# Side-chain chemistry at a minibinder interface with a MarR-type protein

A surface that mixes long, charged side chains with exposed nonpolar ones poses a chemical problem: a binder must displace water from it without leaving polar groups unpartnered. The site considered here, on an HTH marR-type domain-containing protein from Alphaproteobacteria, spreads such a mixture over helices, loops and a strand.

Target sequence: MNTMKDIEPLDLFPDPGLSGIDGLVGFHIRLASAAVYQHFTETFSDLGLTQKQVAVLWLIEDQPGIAQADIGRRLKMDRASVMAIVNRMQDRGFLTRGASAQDRRRQTLSLTDSGRDSLADARACIAAHENWLKARFSPAETAMLVELLRRVYV

Starting minibinder: SGLTREEKMALAQRLFKQAVDIVFPNHQSGDYTSEERDRALDRFKELLREELGDEEGDELYEYFVDNI

Folding the sequences together gives this model.
């Protein structure tokens, strides 16, 4: 995280409540996004998996035998990114290719025991991150927050 | 090279997509043989080395495959 090089405009005034910069919803969304991203990054740093890698492993667990082309469509990832991720996960021993006797290009993907264990650890980290975030709110507040945030980006 | 880590990842992602497109320009399904994969990865290493030199290119290759 970079420090500010100049006086930040927010330091110029005390601004209690909903007036001034403290009253801007966009300001608070930006601050919240940064805090959430930092916690997510810290939580996942020890796993050795990226979010995209976890998504790929998770999809394969949900749909054993899925082909790589289907992964790209489901996760909206280009073919090069899917190739890099699948190749890396195979090299780490997390997945195998199932043989299609009819077409070497049409190979199916399945998780190994190591891949399932690694995915379980990743899912536990995702749950811990979400619990850290949600612990700040009641269940009703969480539901309202999600509803309100969806109104901004849909 | 003077590039930030984020800039290096963007460069690597662009060069890998380029390598894949060079090795099989008409393949649209995302399925491929092991031989095609190895050629794409070899071409990717070549492009990284051409852009950054052998040591930095190889370092970025390893970083990319772990962090994509």
């Amino acid at each position: 995280m970079n420090t500010m090089k100049d006086i930040e405009p927010l330091d110029l005034f005390p601004d209690p409540g909903l007036s001034g910069i403290d009253g801007l919803v966009g300001f608070h969304i930006r601050l919240a996004s940064a805090a959430v991203y930092q916690h997510f990054t810290e939580t996942f740093s020890d796993l050795g998996l990226t979010q995209k890698q976890v998504a790929v492993l998770w999809l394969i667990e949900d749909q054993p035998g899925i082909a790589q082309a289907d992964i790209g469509r489901r996760l909206k990832m280009d073919r090069a990114s899917v190739m890099a991720i699948v190749n890396r996960m195979q090299d780490r021993g997390f997945l195998t290719r199932g043989a299609s006797a009819q077409d070497r290009r049409r190979q199916t993907l399945s998780l190994t025991d190591s891949g399932r264990d690694s995915l379980a650890d990743a899912r536990a980290c995702i749950a811990a991150h979400e619990n850290w975030l949600k612990a700040r709110f009641s269940p009703a507040e969480t539901a309202m927050l999600v509803e309100l945030l969806r109104r901004v980006y849909v | 090279s003077g590039l930030t880590r984020e800039e290096k990842m963007a460069l690597a992602q662009r060069l890998f997509k380029q390598a894949v497109d060079i090795v099989f320009p008409n393949h649209q399904s995302g399925d491929y043989t092991s031989e095609e994969r190895d050629r794409a990865l070899d071409r990717f290493k070549e492009l990284l080395r051409e852009e950054l030199g052998d040591e930095e290119g190889d370092e970025l290759y390893e970083y990319f495959v772990d962090n994509i």

Each round applies a few swaps to the baseline, the best version of the 68-residue binder so far. All structures are computed, and each outcome reflects a comparison of modelled interfaces rather than a measurement.

## The central loop and its neighbouring helices

Round 1 swaps Y to L at position 32, in the binder's central loop, and E to D at position 36, in helix 2. The variant ranks lower. In the starting design, Y32 hydrogen-bonds to target Q68 and lies against M83, while E36 forms a salt bridge with target R105. The model cannot place the variant reliably, so its contacts offer no explanation.

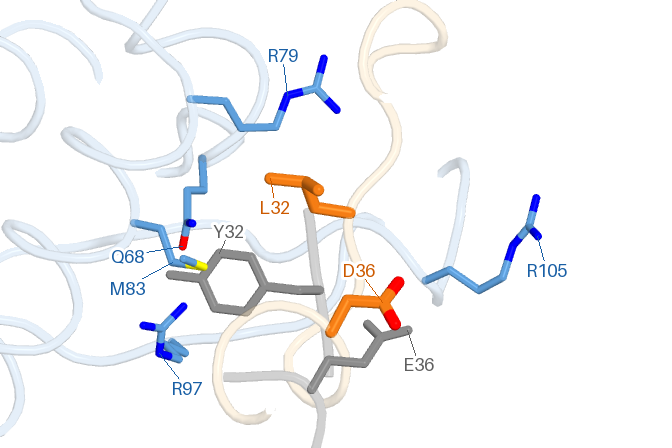
Y to L at position 32 and E to D at position 36, with old side chains gray, new ones orange, and target residues including Q68, M83 and R105 blue. Each close-up shows one of several predicted models, with close polar atoms joined by dashes; the description keeps to bonds found in a majority of the models.

Round 2 swaps H to D at loop position 27 and R to S at position 37 in helix 2. This design is predicted to bind far more tightly and becomes the baseline. D27 keeps a backbone hydrogen bond to target R79 and adds a salt bridge with R105. S37 still hydrogen-bonds to target N87 and now touches M83, without placing a positive charge beside R97. Both swaps plausibly improve the charge match, though their shares cannot be separated.

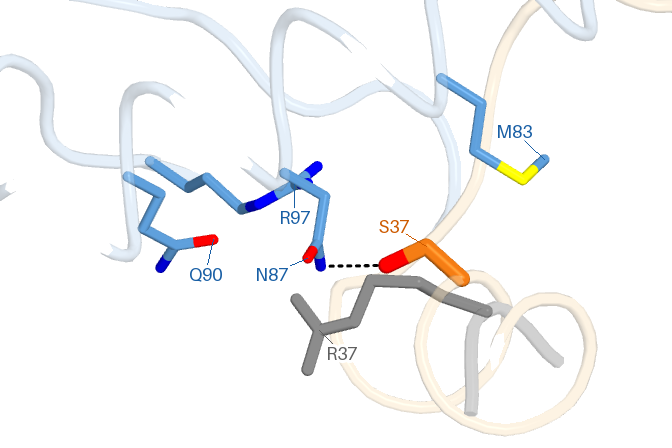
R to S at position 37, with target M83, N87, Q90 and R97.

In round 3, S to Q at position 34 in helix 2 joins V to M at position 65 in helix 3. The pair is expected to help and is carried forward. The longer Q34 reaches target Q90 and R97 with hydrogen bonds. Where V65 met only target R88, flexible M65 also covers A84 and N87. Added reach may account for the gain.

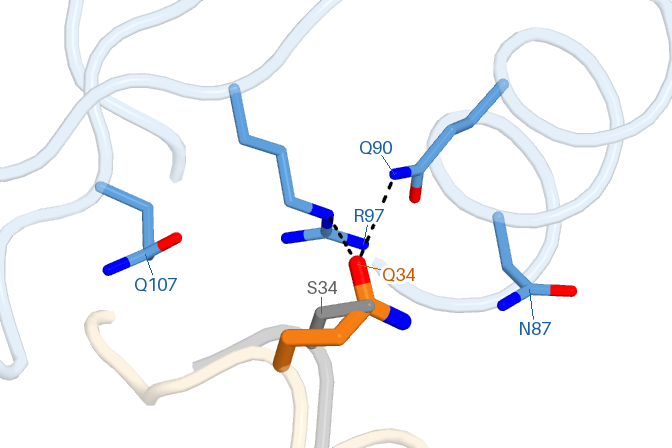
S to Q at position 34, with target Q90, R97 and Q107.

Round 4 swaps F to L at position 16 and Q to K at position 18, both in helix 1, and Y to E at position 63 in helix 3. The result ranks higher and becomes the baseline. F16 spanned target A80, M83 and A84, whereas L16 touches only A80; positions 18 and 63 make no lasting contact before or after. Binder Q13 gains a hydrogen bond to target S81, and binder D31 one to the backbone of target Q68, so the smaller leucine may let the binder settle differently.

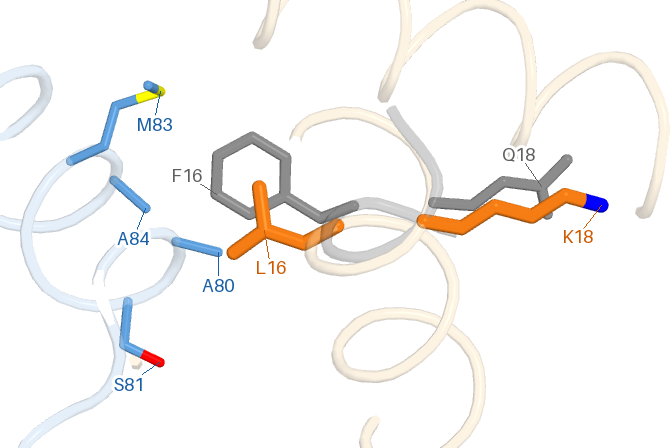
F to L at position 16 and Q to K at position 18, with target A80, M83 and A84.

## Around the target helix bearing A80 and M83

Round 5 swaps Y to F at position 32 and I to P at position 68, the binder's C terminus. Predicted binding is about the same, and the baseline stays. F32 loses tyrosine's hydrogen bond to target R79 but still rests against R79 and M83, suggesting that the hydroxyl is dispensable. P68 retains contact with target T50, Q53 and I85.

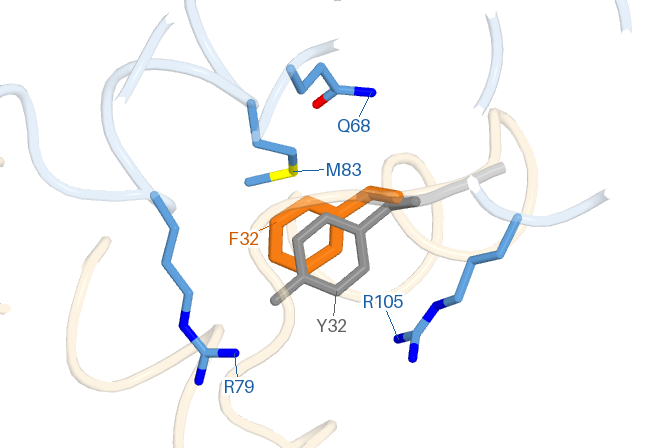
Y to F at position 32, with target Q68, R79, M83 and R105.

With L to Y at position 16 and M to T at position 65, the design in round 6 is expected to be a far weaker binder. Y16 adds hydrogen bonds to the backbone of target A80 and A84, but binder V20 loses its packing against target R79 and M83. The short T65 gives up target A84 and only grazes R88. Crowding by the ring and loss of methionine's reach are both plausible causes.

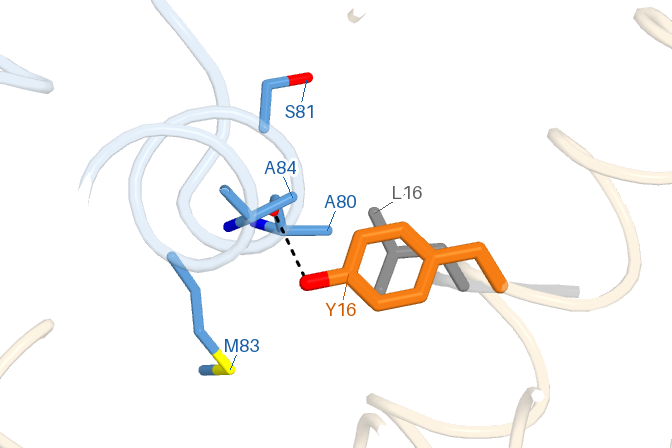
L to Y at position 16, with target A80, S81, M83 and A84.

Round 7 swaps Y to D at position 32 and Q to I at position 34, and ranks far lower. D32 scarcely reaches the target where tyrosine lay across R79, M83 and R105. I34 touches target R97 but cannot reproduce glutamine's side-chain hydrogen bonds, and the whole binder shifts. Negative charge alone appears insufficient, even among arginines.

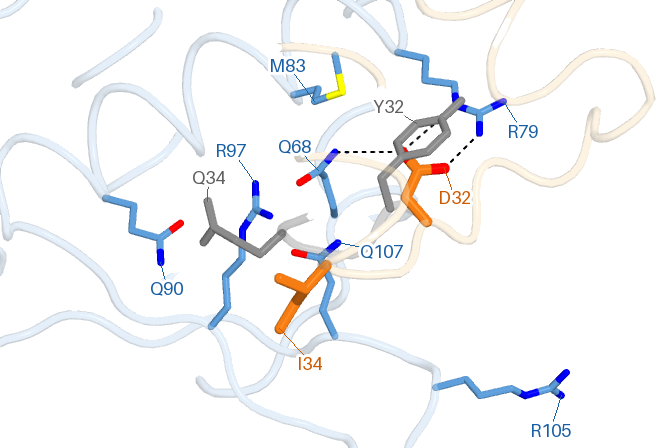
Y to D at position 32 and Q to I at position 34, with target R79, M83, Q90, R97 and R105.

Round 8 brings E to W at position 36 and S to V at position 37, which together are expected to hurt. V37 keeps contact with target M83 and adds N87, but W36 finds no stable partner. Target R105 loses its salt bridges to binder positions 36 and 27, a cost the extra packing probably cannot repay.

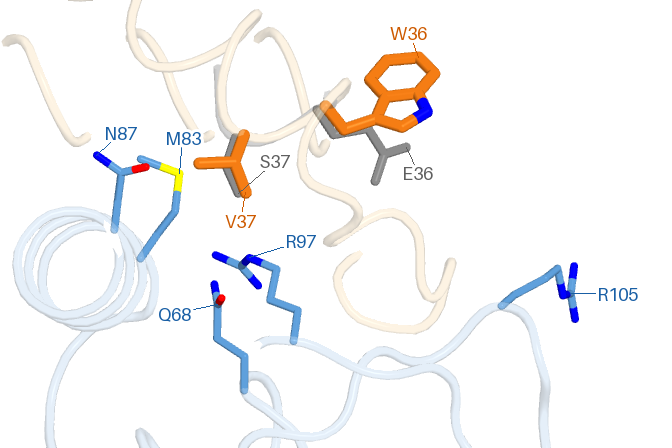
E to W at position 36 and S to V at position 37, with target M83, N87 and R105.

Round 9 swaps D to N at loop position 31 and M to R at position 65. The ranking hardly moves, and neither is kept. N31 preserves the hydrogen bonds to the backbone of target Q68 and A69 while giving up the salt bridge with R106. R65 lies against target R88 despite their like charges, perhaps compensated by a hydrogen bond to target N87 and a salt bridge with D91.

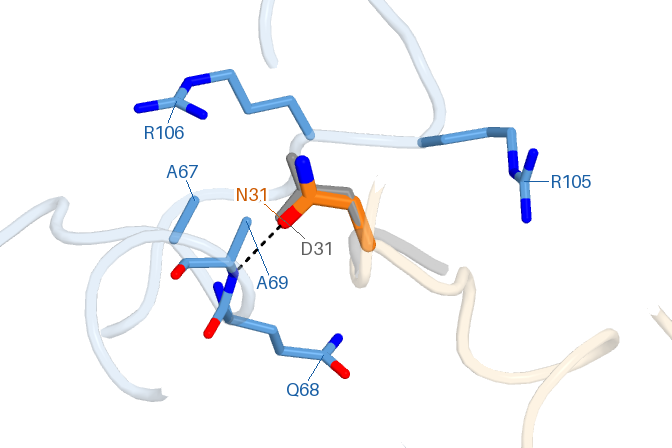
D to N at position 31, with target Q68, A69, R105 and R106.

In round 10, V to W at position 20 in helix 1 and Y to T at position 32 leave predicted binding much as it was, and the baseline holds. W20 covers target R79, A80 and M83, as valine did. T32 loses the ring's packing but hydrogen-bonds to target Q68. A ring at position 32 thus seems not to be essential, although tryptophan could be masking a cost.

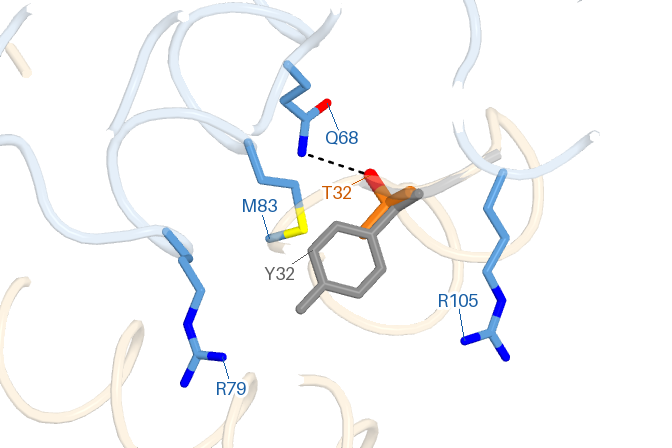
Y to T at position 32, with target Q68, R79, M83 and R105.

## The loop and the contacts near target N87 and R88

Round 11 swaps L to Y at position 41 in helix 2 and D to K at position 66 in helix 3. By the model, this variant is far less likely to bind. Y41 adds a hydrogen bond to target N87 and contact with M83. K66, however, forfeits aspartate's salt bridge with target R88 and its backbone hydrogen bond to target Q53. Reversing the charge beside an arginine is the likelier cause.

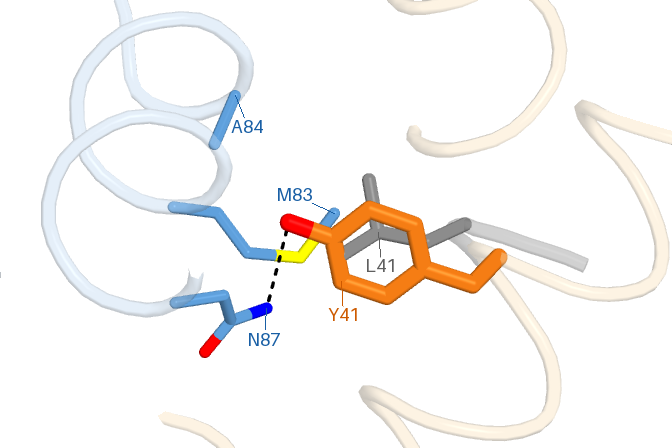
L to Y at position 41, with target M83, A84 and N87.

Round 12 makes two loop swaps, F to H at position 24 and Y to F at position 32. It ranks about level with the baseline and is not adopted. H24 loses the backbone hydrogen bond to target R79, while F32 holds its ring against target Q68, R79 and M83. Phenylalanine again appears an adequate substitute.

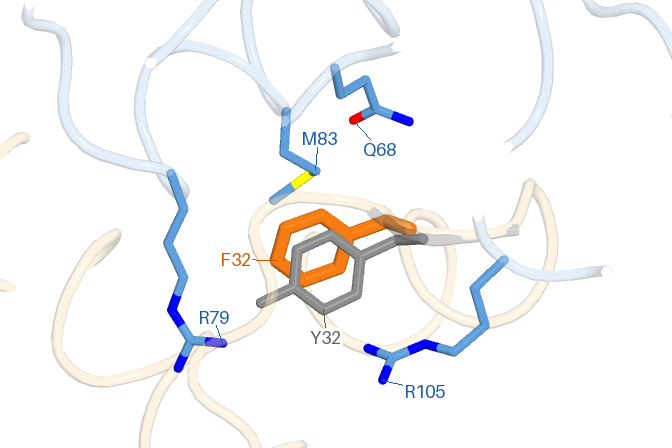
Y to F at position 32, with target Q68, R79, M83 and R105.

Round 13, with Y to Q at position 32 and D to Q at position 66, gives a design predicted to bind far more weakly. Q32 hydrogen-bonds to target Q68 but lacks the ring's packing, and neutral Q66 cannot form a salt bridge with target R88. Since T32 makes similar contacts in round 10 without a net penalty, suspicion falls mainly on position 66.

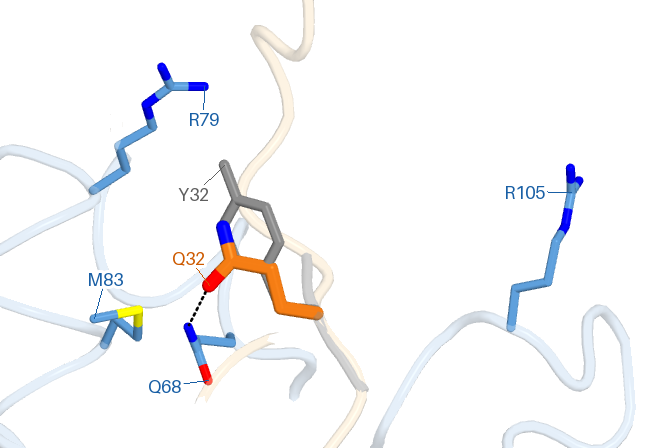
Y to Q at position 32, with target Q68, R79, M83 and R105.

Round 14 repeats Y to Q at position 32, now with D to S at position 66. It too ranks far lower. Q32 here touches target M83, and S66 hydrogen-bonds to target R88. A neutral hydrogen bond seems a poor replacement for the charge pair, though the loop swap may contribute.

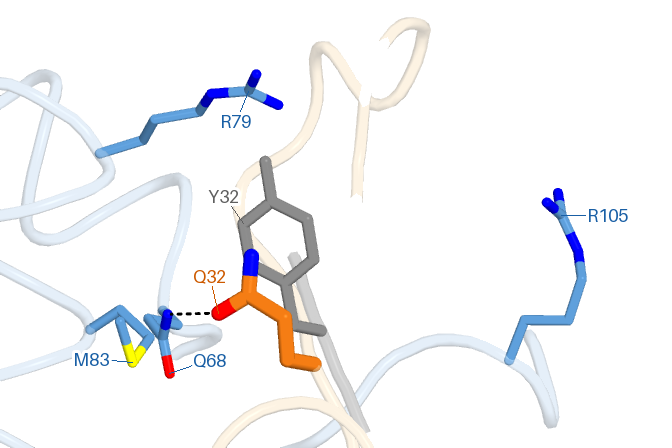
Y to Q at position 32, shown among target Q68, R79, M83 and R105.

## Facing target R79, R97 and R105

Round 15 swaps D to I at position 21 in helix 1, E to A at position 36 and I to E at position 68. The combination is expected to hurt. I21 and A36 abandon salt bridges with target R79 and R105, respectively. E68 keeps the backbone hydrogen bonds to target T50 and Q53 and gains a hydrogen bond to S81, apparently too little compensation.

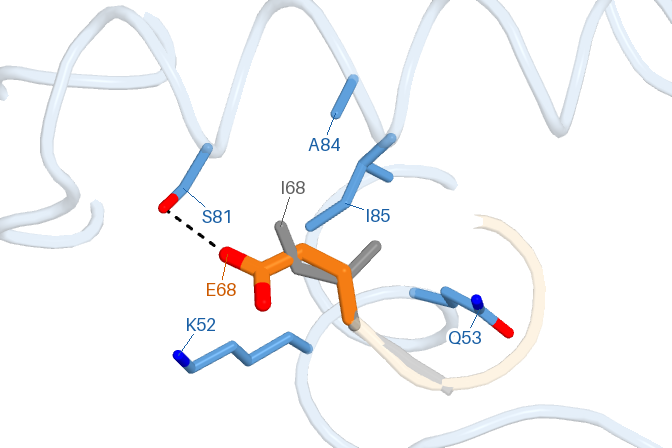
I to E at position 68, with target Q53, S81, A84 and I85.

Round 16 combines Y to Q at position 32, S to R at position 37 and M to Q at position 65. The model expects a weaker binder. R37 returns a positive charge to the vicinity of target R97, Q32 loses the ring's contacts, and Q65 only brushes target Q53 and R88. Repulsion and lost packing could each play a part.

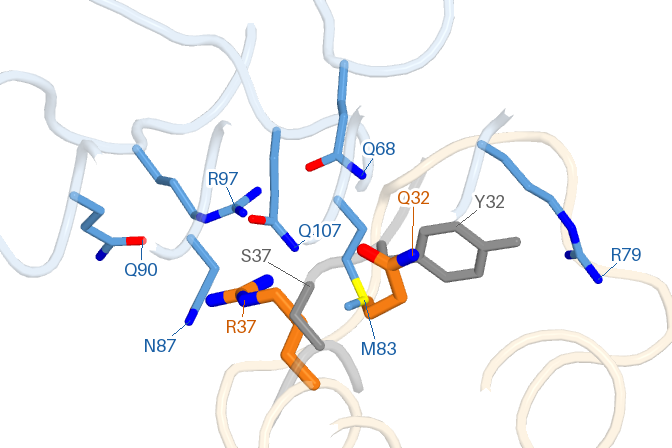
Y to Q at position 32 and S to R at position 37, with target R79, M83, R97 and Q107.

Round 17 swaps Q to K at position 13 in helix 1 and S to D at position 37. Predicted binding is essentially unchanged, so the baseline stays. D37 adds a salt bridge with target R97 and a hydrogen bond to N87. K13 keeps the hydrogen bond to target S81 but sits near the like-charged target K52, so the effects may cancel.

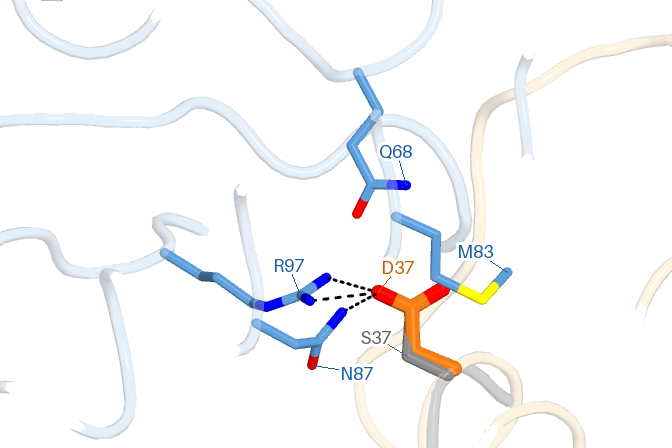
S to D at position 37, with target M83, N87 and R97.

## The interface as a whole

The best design overall is that of round 4, which ranks far above the start and has a confidently predicted interface. It carries L16, K18, D27, Q34, S37, E63 and M65.

Final sequence: SGLTREEKMALAQRLLKKAVDIVFPNDQSGDYTQEESDRALDRFKELLREELGDEEGDELYEEFMDNI

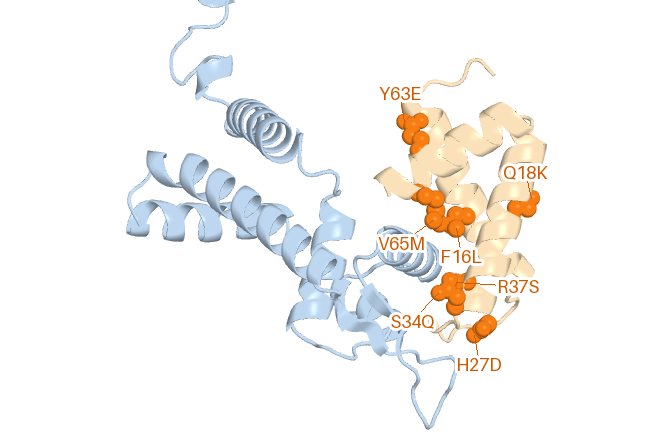
The final complex, with the target pale blue, the binder pale orange and side chains that differ from the start as orange spheres.

Because no swap is tested alone, preferences at single positions remain inferences. The predictions chiefly favor acidic side chains placed to meet target arginines: binder D66 with R88, D27 and E36 with R105, and D21 with R79. Every variant lacking D66 ranks far lower, and every one lacking E36 ranks lower. At position 31, a neutral side chain that keeps the hydrogen bonds appears sufficient.

Over target A80, M83 and A84, the predictions favor nonpolar packing from binder L16, V20 and M65, although arginine, also long, is tolerated at position 65. They also favor a hydrogen-bonding glutamine at position 34, a small polar or acidic residue at 37, and tyrosine or phenylalanine at 32, where threonine is tolerated alongside W20. They argue against an aromatic ring at position 16, aspartate or glutamine at 32, positive charge at 37 or 66, and removal of the acids that meet target R88 and R105.